Client: My target is a nucleic-acid-binding protein from Streptomyces, possibly just one domain of it. The site is a helical surface rich in arginine and lysine, with loops alongside.

The target sequence: MATTYDFPSDLLAGQEELHQVRAELSALLKRLPWSVEPLDGFSDENGWRKVERPASPGWSADEQAEVEKLRRRERELAVFVSTHRYWSEITGPDQVTARSELKRAHEDPARKTPPGNT

My starting 93-residue minibinder: QSLIERLIDFIRRAIRSNRLVKTEEFYDPKAGLDVRLIKADDDIYNLVIEMRNPDGDVEEIDIDFFLDEENRKEEFERLIRRLERAVRRFFRR

Structure prediction before any mutation:
Amino acid sequence: MATTYDFPSDLLAGQEELHQVRAELSALLKRLPWSVEPLDGFSDENGWRKVERPASPGWSADEQAEVEKLRRRERELAVFVSTHRYWSEITGPDQVTARSELKRAHEDPARKTPPGNT
Amino acid sequence: QSLIERLIDFIRRAIRSNRLVKTEEFYDPKAGLDVRLIKADDDIYNLVIEMRNPDGDVEEIDIDFFLDEENRKEEFERLIRRLERAVRRFFRR
């Protein structure tokens, strides 16, 4: 993809760290019960499909704190990226395209080197 | 009120807020749904939806969108249709 946007290095680095934090959070969530609160299991056959749900023990306080640490960092990075000064250089709906390109910048072979020079 | 309807209502309420830059969250610990909306500018929003199901799947949707006065209705309806398809697909598993 030929880039039409010359993203500042701190914006690229913020987006890259956001990708990493989200990957860590996803991996952690996959190891945890699907619900934060304890829930009894049940089976329900409603009109359009069978629904079965195993019991969930919920999350311990330590598990909740571990997830919250990652979510806090994710929020910080998401706000940093979303409100960066660079976006004022791009008007209106073109910003949506540019923001989408930023999120895919890690897929660009020309950008796989460490951030800091773009 | 279905999960999708609650999600849509959350987005409508968050977008109508007259606060400048802000983060709104919708969290349902029993449904495995976590939603965050950032109003990045007057007309620019970032929406993140994290979904979990009892099978252990985790999926995240990250969307930027633009809603100016002239196109707000059409763009919102497109966003809603996109979200409905993604949420229904995930929870059909």

Consultant: The binder meets that site with four strands and their loops. All structures and outcomes here are computed, not measured experimentally. Swaps are always in the binder, and the residues they contact are the target's.

Client: The first step is E24F+A31D+F66Y. Binder E24 has no steady contact, A31 grazes target W34, and F66 rests on G92 and P93. Real talk, is this bad news for binding?

Consultant: No, good news: predicted binding rises, and this becomes the parent sequence. All three positions keep their contact patterns, so the gain is unexplained.

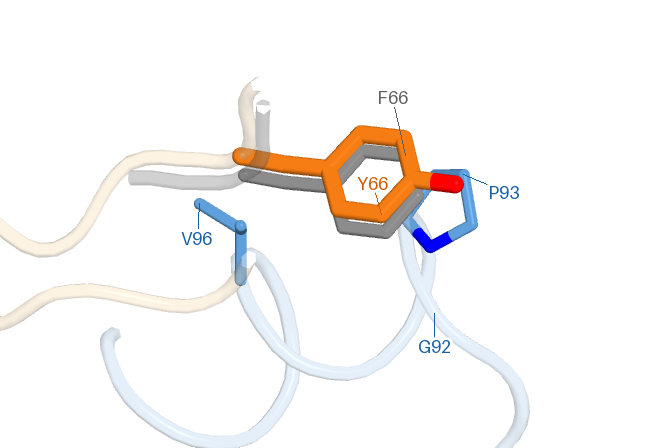
F66Y near target G92, P93 and V96, with the old side chain gray, the new one orange and target residues blue. These views use one predicted model apiece and draw its polar contacts as dashes; the text goes by what most predictions agree on, which may be fewer bonds.

Client: Loop residue P29 touches target V36 and E37, N46 grazes S82 and K103, and D64 lies against R99 and salt-bridges K103. How would you categorise P29H+N46W+D64R?

Consultant: Affinity-reducing, by prediction. H29 makes backbone hydrogen bonds to V36 and E37, and W46 reaches L18 and A78. R64 puts a positive charge beside K103, probably turning attraction into repulsion.

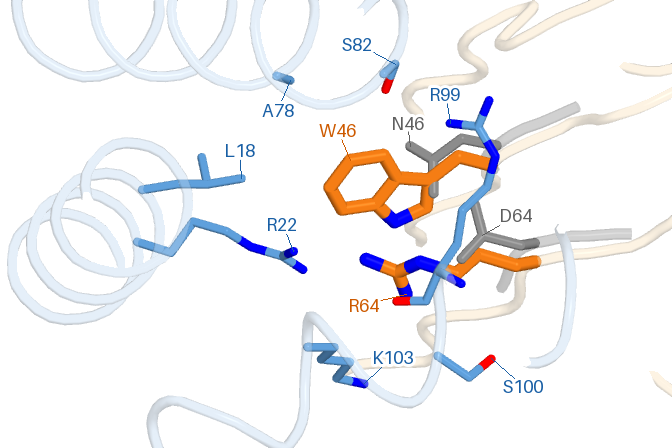
D64R and N46W with target L18, A78, R99 and K103.

Client: K30 touches target E37, A40 meets S82, and binder P54 rests on target W34 and P54. Weaker or stronger with K30R+A40M+P54N?

Consultant: Weaker, in the model. R30 salt-bridges D44, M40 adds R99, and N54 hydrogen-bonds to E52 and R53. Binder P29 leaves V36 and E37, suggesting a shifted loop, but no single cause stands out.

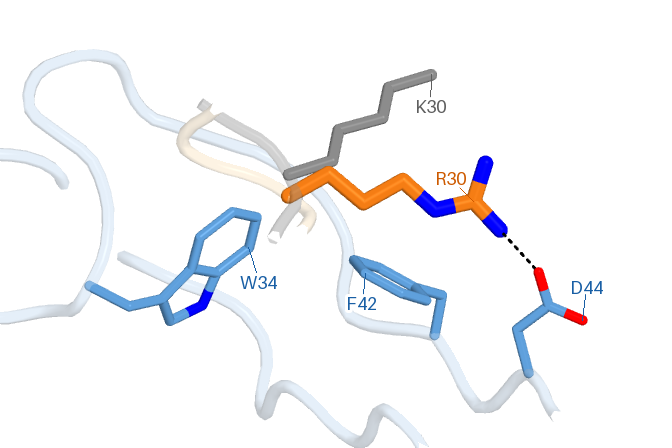
K30R near target W34, F42 and D44, with the old binder laid onto the new pose.

Client: R52 contacts target L29 and W34, V58 lies on L29 and K30, and D64 pairs with K103. Briefly, what is the expected effect of R52W+V58W+D64Y?

Consultant: It is expected to diminish binding greatly. W52 meets R71, W58 spans R22, S26 and L29, and Y64 hydrogen-bonds to S82. The added bulk apparently cannot replace the lost K103 salt bridge.

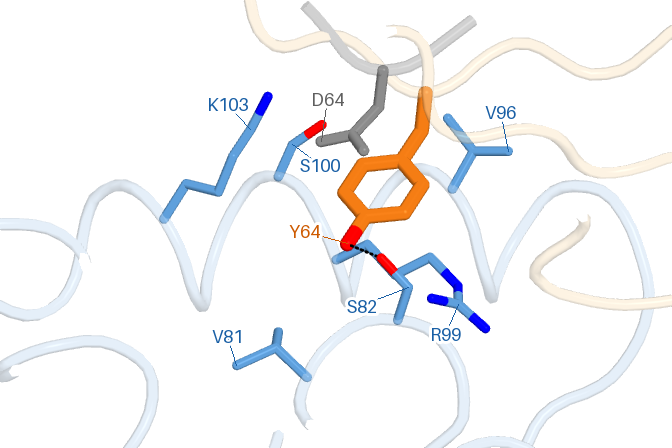
D64Y with target S82, R99 and K103.

Client: On strand 2, R36 salt-bridges target E74 but sits near R22, and I38 covers A78, V79 and S82. On strand 4, D62 bridges R22 and K103. Is R36F+I38L+D62E bad news?

Consultant: Yes, predicted binding suffers. F36 lies on R75 and A78, L38 loses A78, and E62 keeps both bridges. The altered fit of strand 2 is a plausible cause.

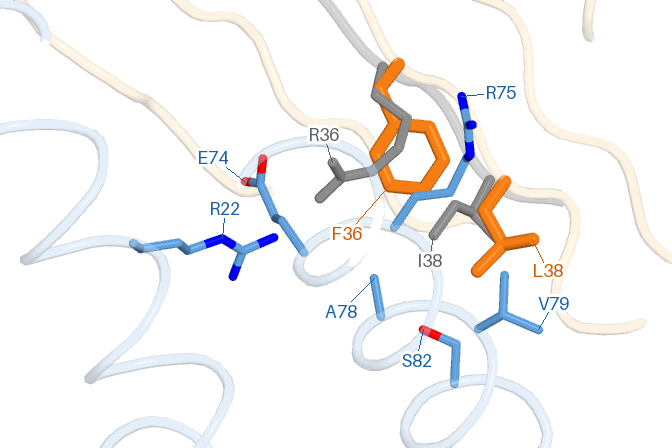
R36F and I38L with target E74, R75, A78 and V79.

Client: Categorise P29S+P54S+Y66F. P29 holds target V36 and E37, binder P54 meets target W34 and P54, and Y66 covers G92 and P93.

Consultant: Affinity-neutral, as computed, so the parent sequence stays. Both serines find R53, and F66 keeps the same partners. The loop contacts seem replaceable, and the tyrosine hydroxyl dispensable.

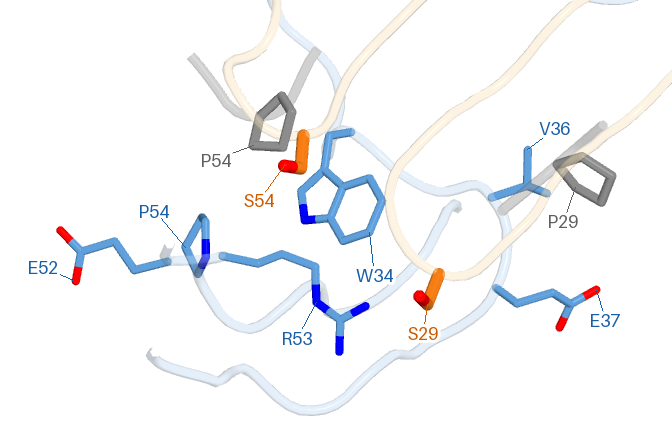
P54S and P29S with target W34, V36, E37 and R53.

Client: Weaker or stronger with P29Q+N46Y+E60D? P29 sits on target V36 and E37, N46 skims S82 and K103, and E60 salt-bridges R22.

Consultant: Much weaker, by prediction. Q29 only brushes W34 and L39, while D60 keeps its bridge. Y46 reaches R22, A78 and K103. As with tryptophan earlier, a large ring here may disturb the sheet's seating despite adding contacts.

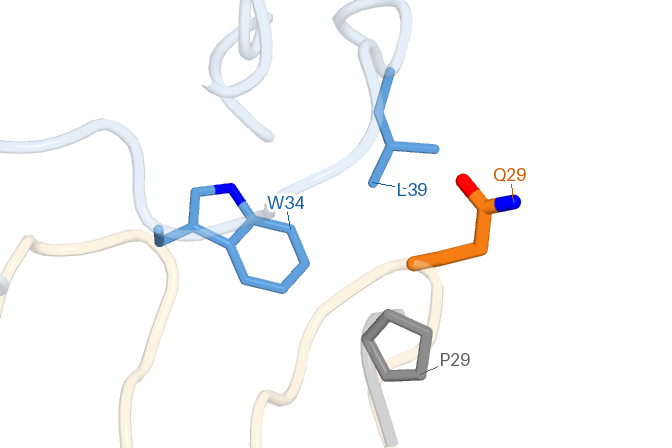
P29Q near target W34 and L39, with the old binder laid onto the new pose.

Client: Y27 touches target V36, R36 pairs with E74, and N53 grazes W34. For my report, what should I expect from Y27F+R36V+N53M?

Consultant: Binding is expected to fall sharply. F27 keeps V36 and M53 brushes R53, but the new valine has no steady partner. It may be too short to reach the helix.

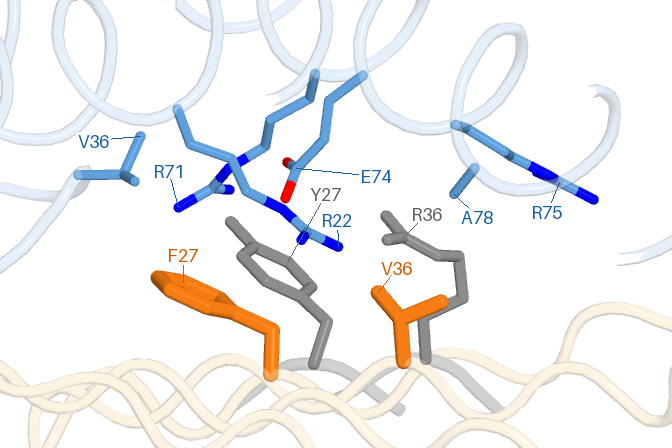
R36V and Y27F with target R22, V36, E74 and R75.

Client: Is R36A+D62L+F65W bad news? R36 bridges to target E74, D62 to R22 and K103, and F65 skims V96.

Consultant: Yes, modelled binding suffers badly. A36 touches R75 and W65 still only skims V96. L62 lies against R22 and K103 without balancing their charges, a likely cost, and binder E50 also loses its bridge to R71.

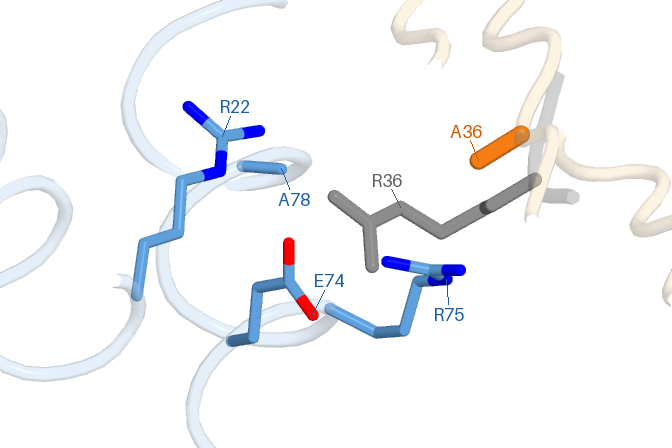
R36A with target R22, E74, R75 and A78.

Client: N53 and F65 only brush target W34 and V96 respectively, while D62 pairs with R22 and K103. Which category fits N53H+D62N+F65I?

Consultant: Strongly affinity-reducing, in the prediction. H53 and I65 have no steady partners. N62 hydrogen-bonds to K103 but forms no salt bridges. Asparagine is about aspartate's size, which points to charge, though the accompanying swaps could contribute.

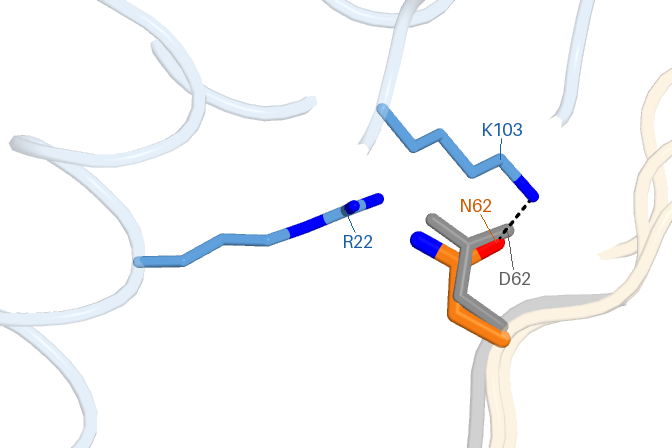
D62N with target R22 and K103.

Client: P29 rests on target V36 and E37, D31 grazes W34, and D64 pairs with K103. Weaker or stronger with P29V+D31F+D64W?

Consultant: Far weaker, as modelled. V29 moves to R53, F31 stays marginal, and W64 lies on S82 and R99. Removing the acid beside K103 is again a likely cost.

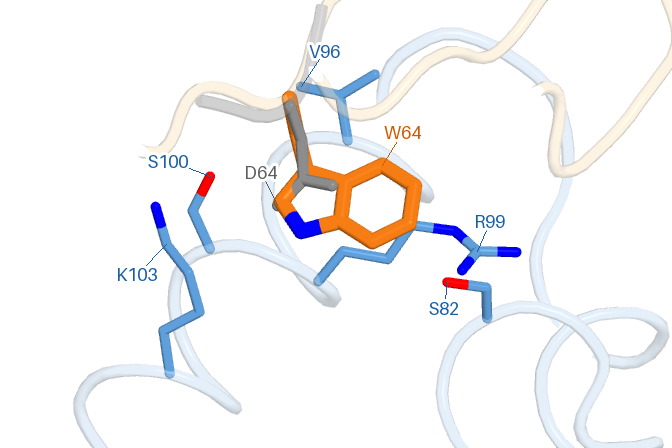
D64W with target S82, R99 and K103.

Client: D31 skims target W34, R36 bridges E74 close to R22, and I44, on strand 3, touches Q95 and R99. What is the expected effect of D31A+R36H+I44V?

Consultant: It is expected to enhance binding, and becomes the parent sequence. A31 still skims W34, V44 keeps R99, and binder D41 gains Q95. H36 gives up the salt bridge and settles on R75. Mostly neutral yet polar, histidine may avoid repulsion from R22 while suiting these charged surroundings better than phenylalanine, valine or alanine. Its share of the gain isn't isolated.

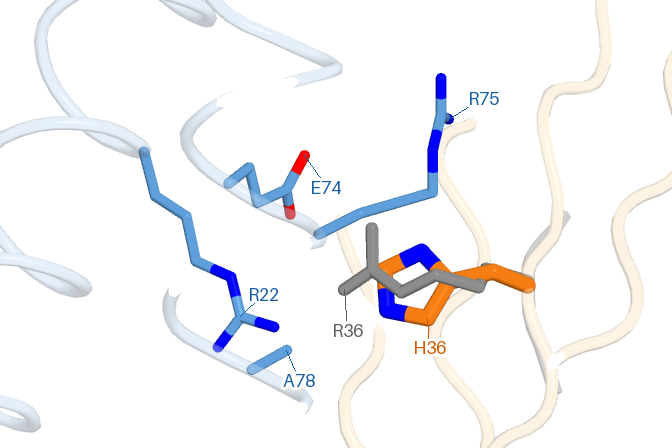
R36H with target R22, E74, R75 and A78.

Client: Now P29 hydrogen-bonds through its backbone to target R53, D34 salt-bridges R71, and D41 hydrogen-bonds to Q95. Frankly, is P29Y+D34E+D41H bad news?

Consultant: No, predicted binding hardly moves. Y29 finds V51, E34 keeps the bridge, and H41 lies on W87, so new contacts may offset lost ones.

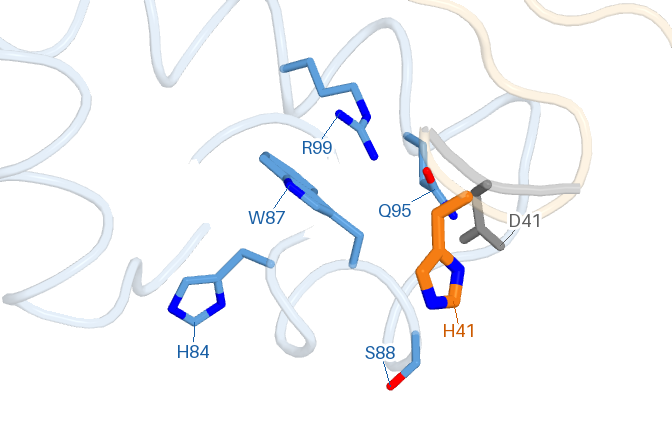
D41H with target W87 and Q95.

Client: V21 brushes target V79, A31 brushes W34, and V44 touches R99. Categorise V21M+A31V+V44Q.

Consultant: Affinity-neutral, by computation. M21 reaches R75, V31 has no steady partner, and Q44 keeps R99, suggesting that position 44 tolerates a polar side chain.

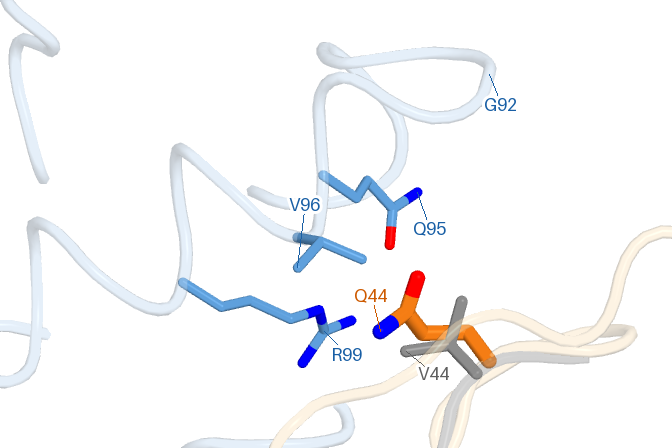
V44Q with target Q95, V96 and R99.

Client: K30 grazes target W34, I38 covers A78, V79 and S82, and I63 skims K103. Weaker or stronger with K30P+I38Y+I63T?

Consultant: Predicted to be much weaker. Y38 loses S82, while P30 and T63 remain marginal. Tyrosine may be too large against this helix, although the other swaps could disturb the binder's own fold.

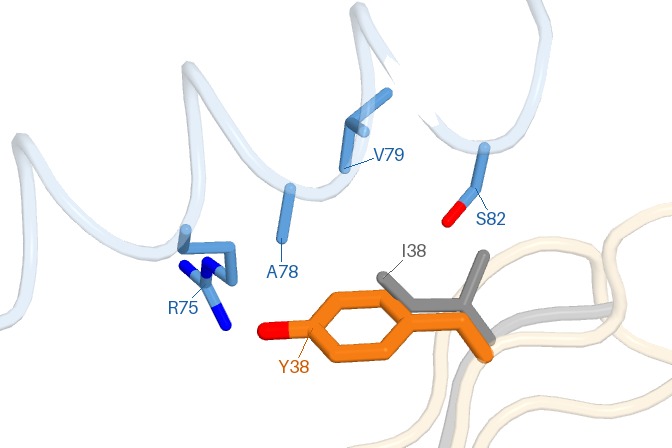
I38Y with target A78, V79 and S82.

Client: D34 and E50 both salt-bridge target R71, E50 also touches L29, and D41 holds Q95. In short, what is expected of D34E+D41V+E50L?

Consultant: Essentially no effect on binding is expected. V41 meets T83, W87 and S88, and L50 keeps L29 but loses the bridge. E34 still pairs with R71, which may suffice.

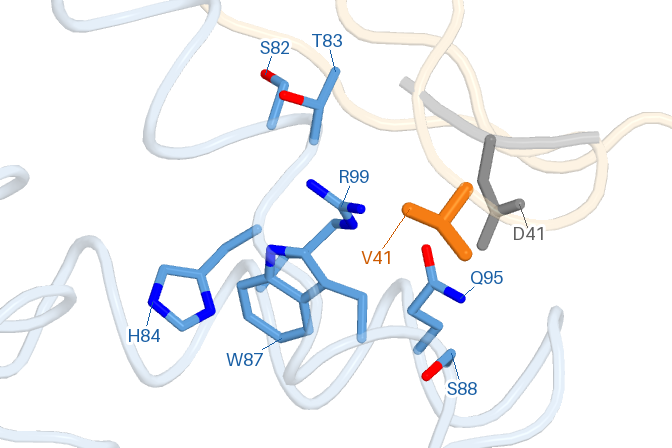
D41V with target T83, W87, S88 and Q95.

Client: A31 skims target W34, D34 pairs with R71, and R52 lies on L29 near R71. Is A31F+D34Y+R52M bad news?

Consultant: No, the prediction is neutral. F31 stays marginal, Y34 rests on R71 and hydrogen-bonds to R75, and M52 contacts L29 and W59. Removing arginine's repulsion may offset the lost salt bridge.

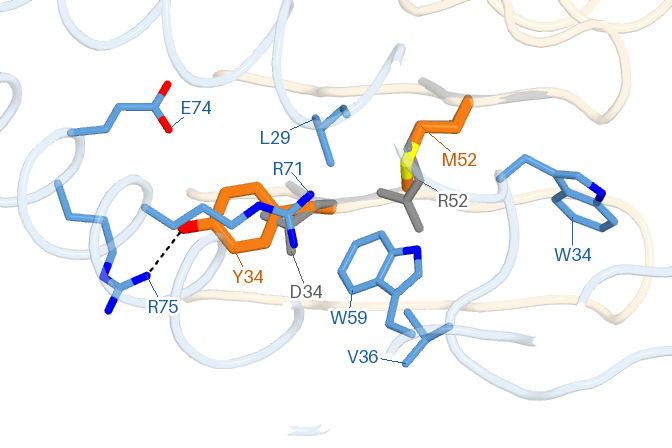
R52M and D34Y with target L29, W59, R71 and R75.

Client: K30 brushes target W34, V48 brushes R22 and E74, and D62 bridges R22 and K103. Categorise K30L+V48A+D62E.

Consultant: Affinity-neutral, in the model. L30 and A48 make little contact. E62 salt-bridges R22 and still lies against K103, so keeping the charge may be enough.

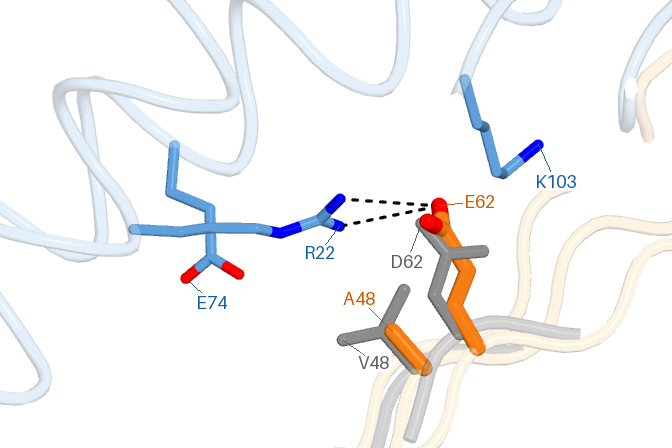
D62E and V48A with target R22, E74 and K103.

Client: A40 sits on target S82, binder P54 on W34 and R53, and D62 pairs with R22 and K103. Weaker or stronger with A40Q+P54G+D62Y?

Consultant: Far weaker, by prediction. The binder cannot be placed reliably, so there are no new contacts to interpret. Losing the acid at 62 is a suspect, given earlier steps.

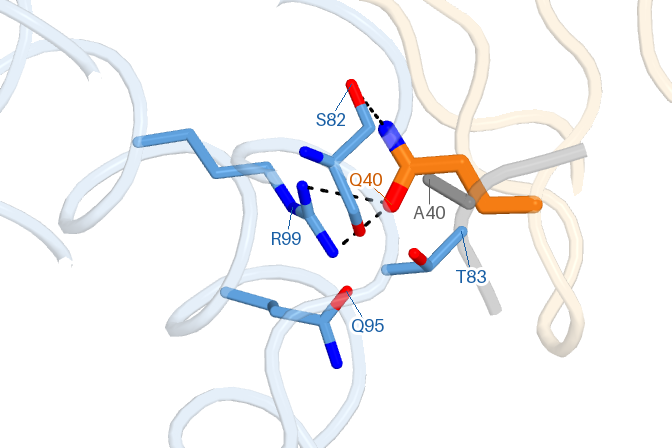
A40Q with target S82, T83, Q95 and R99.

Client: Which design comes out best overall?

Consultant: The one carrying E24F+R36H+I44V+F66Y, with position 31 back to alanine. Its predicted binding is far better than the start's, and its interface is modelled confidently.

Its sequence: QSLIERLIDFIRRAIRSNRLVKTFEFYDPKAGLDVHLIKADDDVYNLVIEMRNPDGDVEEIDIDFYLDEENRKEEFERLIRRLERAVRRFFRR

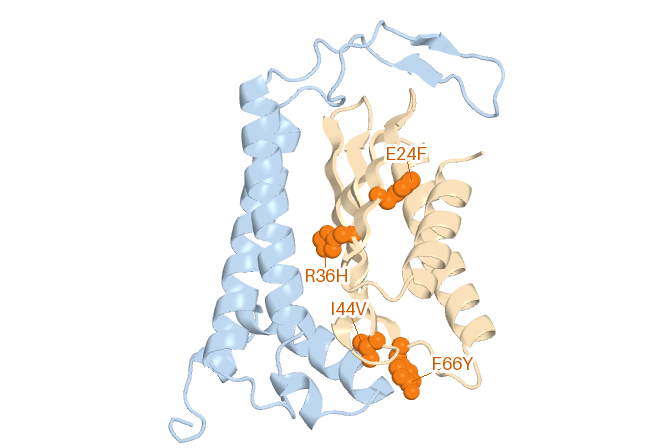
The final complex, with the target pale blue, the binder pale orange and side chains that differ from the start as orange spheres.

Client: So what does this target want from a binder?

Consultant: Every step combines swaps, so individual roles are inferences. The predictions most consistently favor acids on strand 4, at binder 62 and 64, facing target R22 and K103, with E60 alongside. On strand 2 they favor histidine at 36 against R75, isoleucine at 38 over A78, V79 and S82, and a small residue at 40. The best design also has valine at 44 against R99 and an aromatic ring at 66 over G92 and P93.

Binder positions 29, 31, 34, 41 and 50 appear more forgiving. The predictions favor avoiding neutral or positive replacements for the acids at 62 and 64, purely hydrophobic residues at 36, and large rings at 38 or 46, even where those rings add contacts.